Changes to a nanobody against a bacterial TIR domain-containing protein

The target was a TIR domain-containing protein from Alphaproteobacteria: MAYHVFVSHGWHDRWIARQFARAIRHDAGAEPIVDIFDVKKGDRIDDRIRELLPKCEELVALITPWSVTRNWVWNEIGAAWILDKRIVAVLYGVTLAEIDVEKGGRACLTSRNVVLLDEFDDYVAELAERVKGVS

The starting nanobody, numbered sequentially along its chain, was: EVQLVESGGGLVQAGGSLRLSCAASGFTISTYAMDWYRQAPGKQRVVVASIYSNGLTPYSNSVKGRFTISRDNAKNTVYLQMNSLKPEDTAVYYCAAVEDDDDDDDEIVYWGQGTQVTVSS

Co-folded model of the target and the binder:
């Protein structure tokens, strides 16, 4: 059974998201579903994401100065929360306190599910252990 | 005829300042998100600053605190004030317009031709 990871990101961060997907696949053995690459233009985007997110075991959200203001990323986090998925926020260029101000609360995020970008290798190692536990 | 024309680039010593301008014609910038990108020789074009139609201004970590993006809707122009310049800031700087700041798709619709900024040590 494949372990699917939904990679949530803003458009401005798509290069970083691609690097995350490569590491998730090659270093952790999980199957990444990258928001912008796996949701095609011309399709009903919200229907495609509603179809794909329930199939994932966890969501990784890339939170940057560009994505922190985008409703799309926070809608996906909220959906993952309702679906009881594991949520990991990777922070780059923003702090958890700045997230609180922008969104009026940190209901879905705590220090336990927040990773700094320079800690991403630690996240990938932990993900690899989760993948082994499923297989 | 849609155009974005960057100006204000040049040669400057480290620690100096430049102000880039991006004059738009053929469309009105007030409803667009406007970006500044830069491309160093042999590297990818990367965003350094944006100004959304609602006034939010994200910056990359490499320029935060040194660069300030602003817009003047009456002049249909976007600015990038660049202070405390470093040799690492040397690049061609591009202005870009992003049609949609809904959260579904922030595609770049128009690009400028670029202006060279060179920061000597």
């Amino acid at each position: 059974m494949a372990y699917h990871v939904f990679v949530s990101h803003g458009w401005h961060d798509r290069w970083i998201a691609r690097q995350f997907a490569r590491a998730i696949r090659h270093d952790a053995g999980a199957e990444p579903i990258v928001d912008i690459f796996d949701v095609k233009k011309g399709d009903r985007i919200d229907d495609r994401i509603r179809e794909l997110l329930p199939k994932c075991e966890e969501l990784v959200a890339l939170i940057t100065p560009w994505s922190v203001t985008r409703n799309w990323v926070w809608n996906e986090i909220g959906a993952a929360w309702i679906l009881d998925k594991r949520i990991v926020a990777v922070l780059y260029g923003v702090t958890l306190a700045e997230i609180d101000v922008e969104k009026g609360g940190r209901a879905c995020l705590t220090s336990r599910n927040v990773v700094l970008l320079d800690e991403f290798d630690d996240y990938v190692a932990e993900l690899a252990e989760r993948v082994k536990g499923v297989s | 005829e849609v155009q974005l024309v960057e100006s204000g680039g040049g040669l400057v010593q480290a620690g100096g300042s430049l102000r880039l301008s991006c004059a738009a014609s053929g469309f009105t910038i007030s409803t667009y998100a406007m970006d500044w990108y830069r491309q160093a020789p042999g590297k990818q074009r990367v965003v350094v600053a944006s100004i959304y139609s609602n006034g939010l201004t994200p910056y990359s970590n490499s320029v935060k605190g040194r660069f300030t993006i602003s817009r003047d809707n009456a002049k249909n122009t976007v600015y990038l004030q660049m202070n405390s310049l470093k040799p690492e800031d040397t690049a061609v700087y591009y202005c870009a317009a992003v049609e949609d700041d809904d959260d579904d798709d922030d595609e770049i619709v128009y690009w400028g031709q670029g202006t060279q900024v060179t920061v000597s040590s």

All structures and binding effects were predicted by a model, so experiments might tell a different story.

1. The starting design served as the template, and the first mutant had phenylalanine in place of Pro58, a CDR2 residue that rested against the target's Pro65 and Trp66. By the model, it was far less likely to bind. No reliable binding position emerged, perhaps because the large ring did not fit.

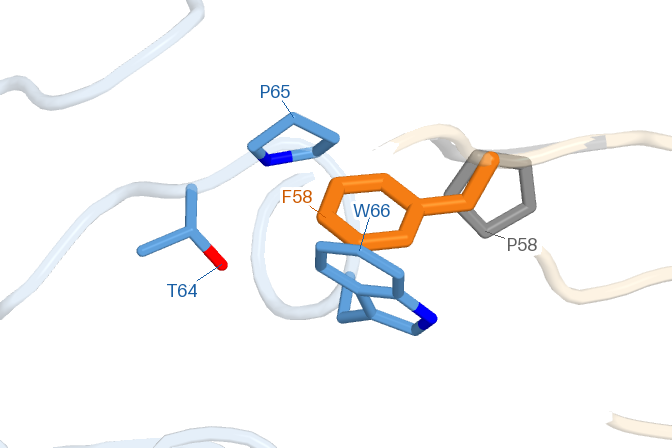
Phenylalanine (orange) in place of Pro58 (gray), overlaid on the template's pose, with target Thr64, Pro65 and Trp66 (blue). The close-ups each come from a single predicted structure, whose polar contacts are dashed; the text goes by what most predictions agree on, which may be fewer bonds.

2. Next came two CDR2 changes: aspartate in place of Asn54, which had no lasting contact, and leucine in place of Pro58, beside target Pro65 and Trp66. The model judged binding much less likely and could not place the nanobody with confidence. Losing proline may again have mattered, although the changes were not separated.

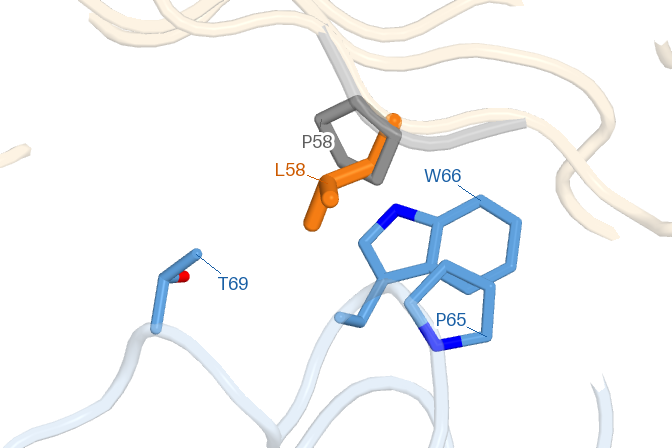
Leucine in place of Pro58, overlaid on the template's pose, with target Pro65, Trp66 and Thr69.

3. This mutant carried tryptophan in place of Tyr59, a CDR2 residue that only grazed target Pro65 and Trp66. Binding became far less likely in the prediction, with no dependable pose. Such light contacts did not explain the loss.

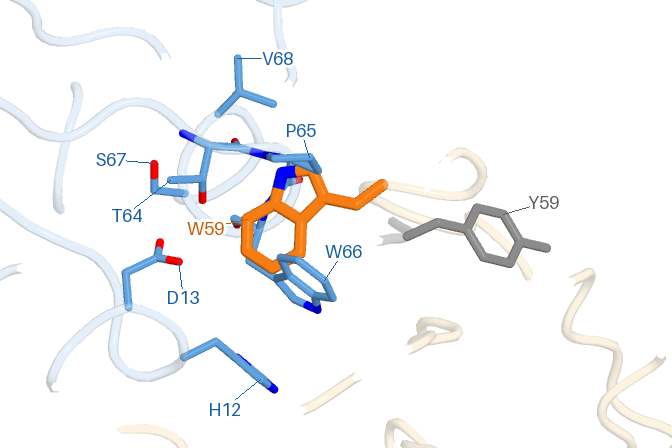
Tryptophan in place of Tyr59, overlaid on the template's pose, with target residues including His12, Pro65 and Trp66.

4. Tyrosine went in place of Ser50, which hydrogen-bonded from CDR2 to the target's Trp66. The model found this mutant much less likely to bind and gave it no clear position. There was probably too little room for a ring.

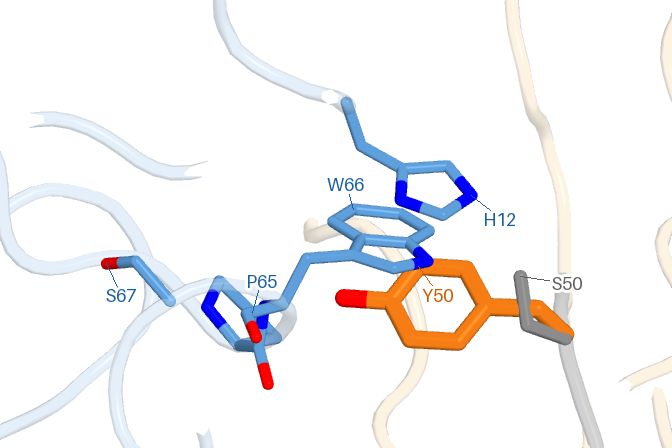
Tyrosine in place of Ser50, overlaid on the template's pose, with target His12, Pro65, Trp66 and Ser67.

5. In CDR3, tyrosine was tried in place of Asp104, which had no regular partner on the target. The mutant was about as likely to bind, by the model, and was not kept. In a shifted pose, Tyr104 met target Arg44, binder Asp102 formed a salt bridge with target Arg70, and binder Asp105 reached target Trp11 and Trp72. Extra contacts alone were evidently not enough.

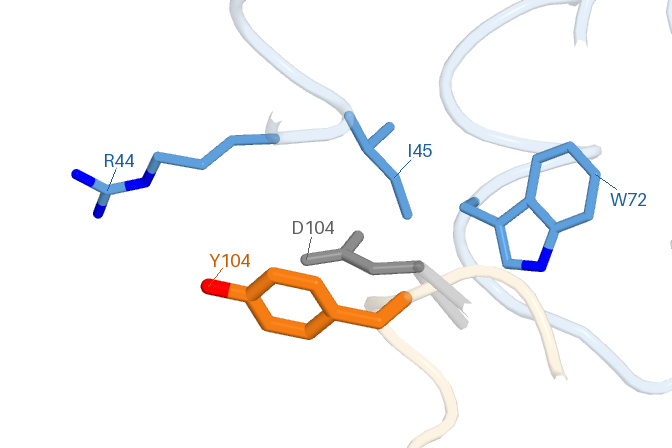
Tyrosine in place of Asp104, with target Arg44, Ile45 and Trp72.

6. Another mutant had asparagine in place of Ser50, the hydrogen-bond partner of target Trp66. Its predicted chance of binding fell sharply, and no trustworthy pose appeared. Asparagine can also form hydrogen bonds, which suggested that serine's small size mattered.

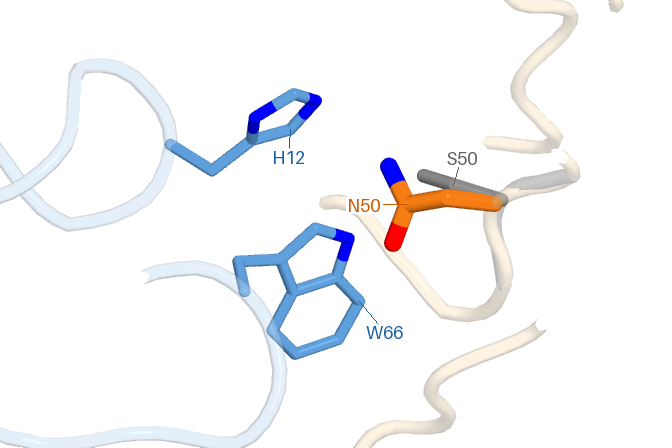
Asparagine in place of Ser50, overlaid on the template's pose, with target His12 and Trp66.

7. Tyrosine stood in place of Asp101, a CDR3 residue without a consistent target contact. The model rated binding about equally likely, so the template stayed. The pose moved and the backbone of Tyr101 hydrogen-bonded to target Arg70, while the ring itself seemed to add little.

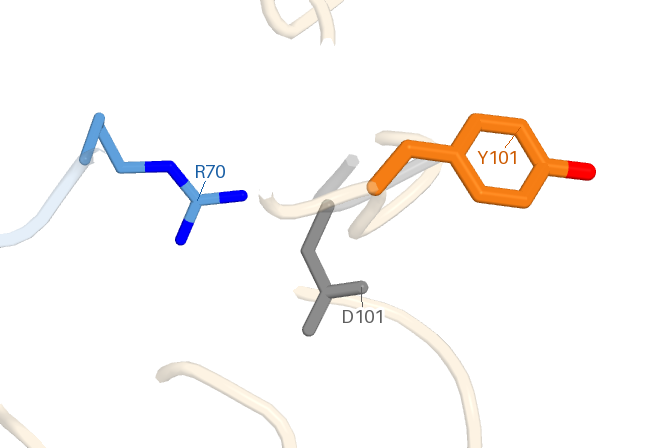
Tyrosine in place of Asp101, with target Arg70.

8. Isoleucine was then put in place of Asp104, still unengaged in the template. The predicted likelihood of binding hardly moved, and the change was dropped. With the nanobody repositioned, Ile104 lay against target Ile45 and its backbone hydrogen-bonded to target Trp72, while binder Asp102 engaged target Arg70, Asn71 and Trp72. Position 104 appeared to tolerate quite different side chains.

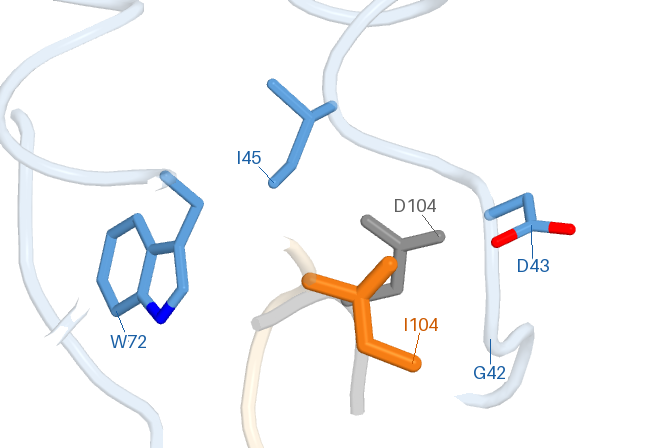
Isoleucine in place of Asp104, with target Gly42, Asp43, Ile45 and Trp72.

9. Back in CDR2, glutamate went in place of Tyr52, which leaned on the target's Arg70. By the model, this mutant was far less likely to bind, and its placement was uncertain. An acid could in principle pair with arginine, but this site seemed to prefer an aromatic face.

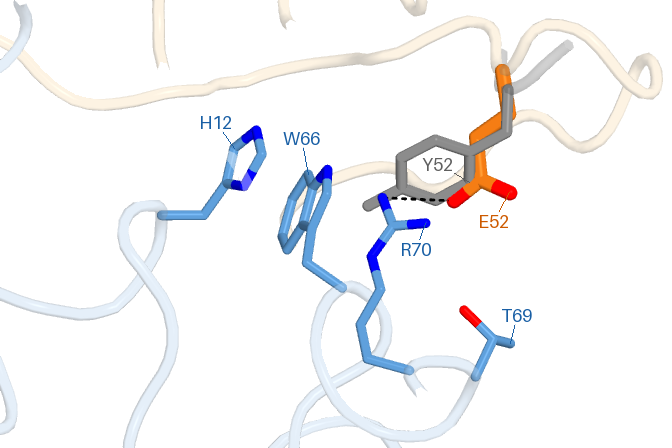
Glutamate in place of Tyr52, with target His12, Trp66, Thr69 and Arg70.

10. This mutant combined phenylalanine in place of Tyr52, the neighbor of target Arg70, with proline in place of Asp106, which brushed target Trp11 from CDR3. It was more likely to bind, by the model, and became the template. The pose shifted, with Phe52 against target Trp66 and Arg70, and Pro106 against target Trp11. Less polar side chains plausibly suited those tryptophans, but neither change could be credited alone.

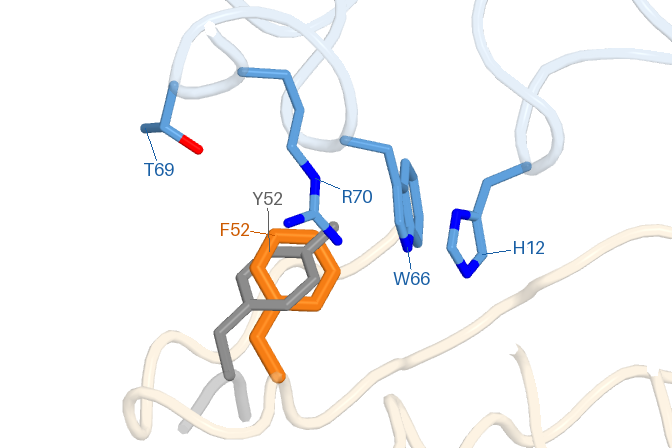
Phenylalanine in place of Tyr52, with target His12, Trp66, Thr69 and Arg70.

11. The new template received leucine in place of Ser50, which touched and hydrogen-bonded to target Trp66, and phenylalanine in place of Tyr59, which skimmed target Pro65 and Trp66. The model considered binding far less likely and offered no convincing pose. Crowding at position 50 would fit the earlier mutants, though either change could have been responsible.

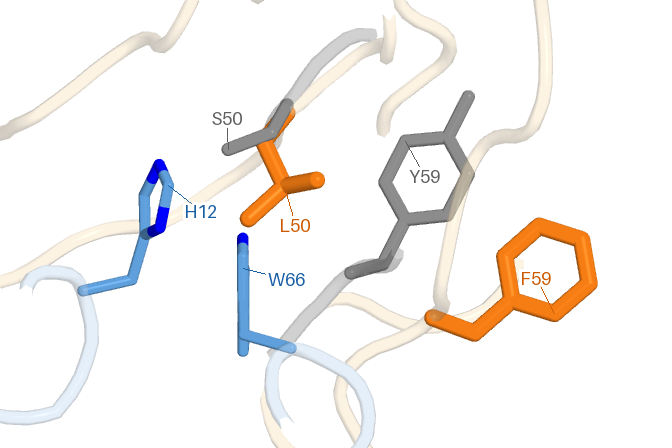
Leucine in place of Ser50 and phenylalanine in place of Tyr59, overlaid on the template's pose, with target His12 and Trp66.

12. Serine was tried in place of Asp102, whose backbone hydrogen-bonded from CDR3 to that of target Asn71 and Trp72. Binding was predicted to be about as likely as before, and the template remained. Ser102 made only glancing contact with target Arg70, so the contacts did not explain why the change cost so little.

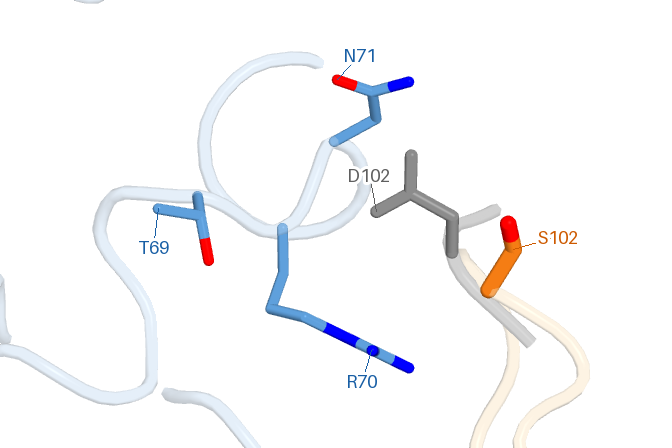
Serine in place of Asp102, with target Thr69, Arg70 and Asn71.

13. Next was glutamate in place of Asp101, which only just reached target Arg70. The model made this mutant more likely to bind, and it became the template. The backbone of Glu101 hydrogen-bonded to that arginine, binder Glu107 met target Lys41, and binder Asp104 touched target Trp72 while nearing the like-charged target Glu76. Tyrosine had made the same backbone bond without benefit, so the retained charge or a rearranged loop may have mattered more.

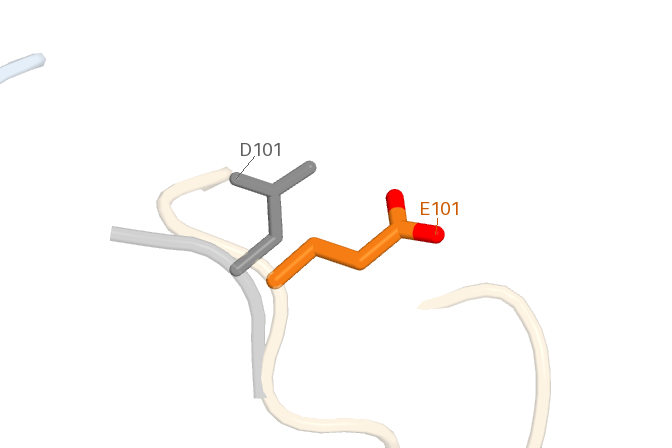
Glutamate in place of Asp101, with no target residue near enough to be drawn.

14. Further along CDR3, tyrosine went in place of Asp105, which sat against target Phe37. The mutant was much less likely to bind, according to the model. Tyr105 found the target's hydrophobic Ile36, Val39 and Ile45, but binder Ser50 lost its packing with target Trp66, and binder Asp102 let go of target Asn71. Those losses may have outweighed the gains.

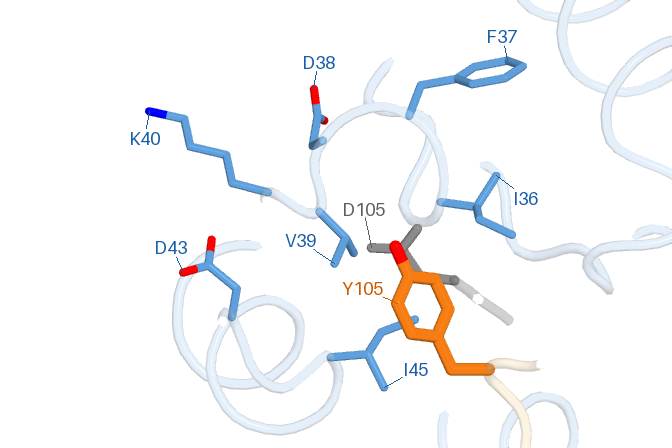
Tyrosine in place of Asp105, with target residues including Ile36, Phe37, Val39 and Ile45.

15. Proline was put in place of Ile108, a CDR3 residue with no persistent target contact in this template. The predicted chance of binding rose, and the change was carried forward. In an altered pose, Pro108 lay against target Trp11, binder Asp35 pressed on target His12, and binder Asp102 paired backbones with target Asn71 and Trp72. Binder Val98 left the target's Trp11, and binder Asp104 withdrew from target Trp72 and Glu76. Proline may have stiffened the loop in a useful shape that also eased charge repulsion.

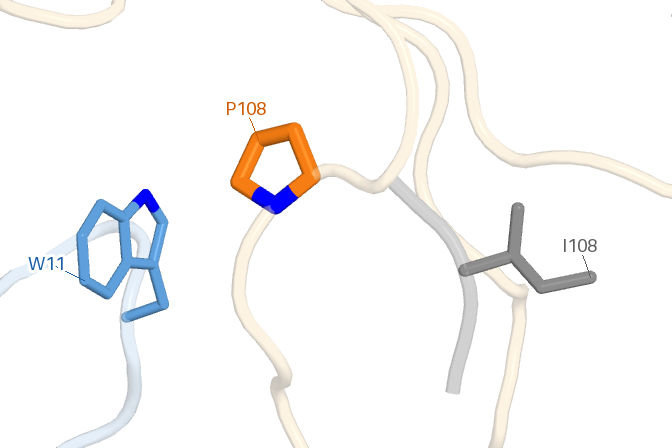
Proline in place of Ile108, with the earlier binder overlaid on the new pose beside target Trp11.

16. Proline was also tried in place of Asp105, which now nestled among target Gly10, Trp11, His12 and Trp72, hydrogen-bonding to the Trp11 and His12 backbone and the histidine side chain. By the model, binding was far less likely, and no pose was credible. Proline lacks both a carboxylate and a backbone NH, so it probably could not sustain that network.

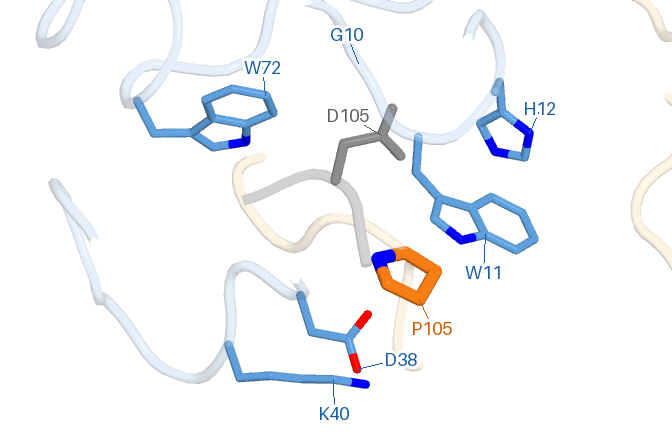
Proline in place of Asp105, with target residues including Gly10, Trp11, His12 and Trp72.

17. This mutant paired valine in place of Phe52, which touched target Trp66 and Arg70, with serine in place of Asp105, the partner of target Trp11 and His12. It was predicted to be far less likely to bind and found no secure position. Losing the ring, the carboxylate or both could have been the cause.

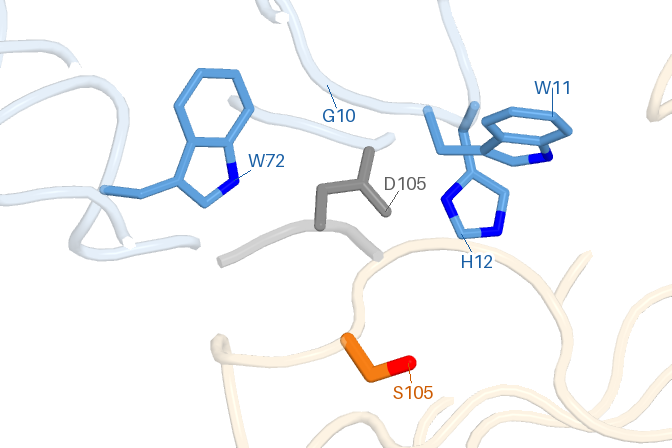
Serine in place of Asp105, overlaid on the template's pose, with target Gly10, Trp11, His12 and Trp72.

The best design was mutant 15, which carried Phe52, Glu101, Pro106 and Pro108: EVQLVESGGGLVQAGGSLRLSCAASGFTISTYAMDWYRQAPGKQRVVVASIFSNGLTPYSNSVKGRFTISRDNAKNTVYLQMNSLKPEDTAVYYCAAVEDEDDDDPEPVYWGQGTQVTVSS

By the model, it was far more likely to bind than the starting nanobody, although confidence in its interface was only moderate.

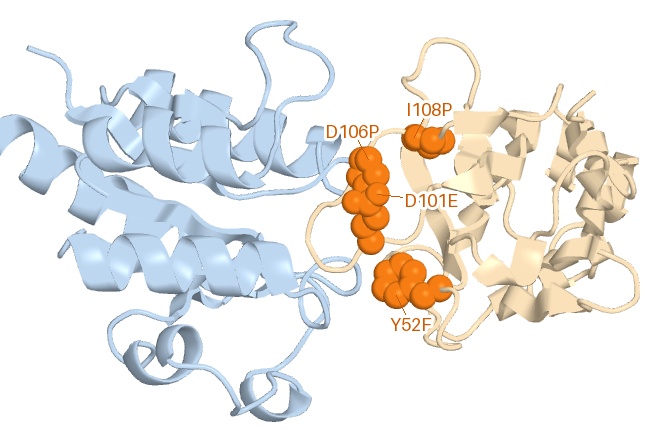
The final complex, with the target in pale blue, the binder in pale orange and the changed side chains as orange spheres.

The predictions favored a close fit around the target's Pro65 and Trp66, supplied by the binder's small Ser50, aromatic Phe52 and compact Pro58. In CDR3 they favored Asp105 for hydrogen bonds to target Trp11 and His12, with Pro108 and possibly Pro106 providing nonpolar surface for that tryptophan. Binder Asp35 and Tyr37 added hydrogen bonds to the same patch.

Acidic residues also suited CDR3, including Glu101. In the final model, binder Asp100 and Asp102 formed salt bridges with target Arg70, and binder Asp104 with target Arg48, although positions 102 and 104 had tolerated changes in earlier templates. The predictions argued against larger side chains at binder positions 50 and 58, losing the ring at 52, tryptophan at 59 and replacing Asp105, even in exchange for new hydrophobic contacts.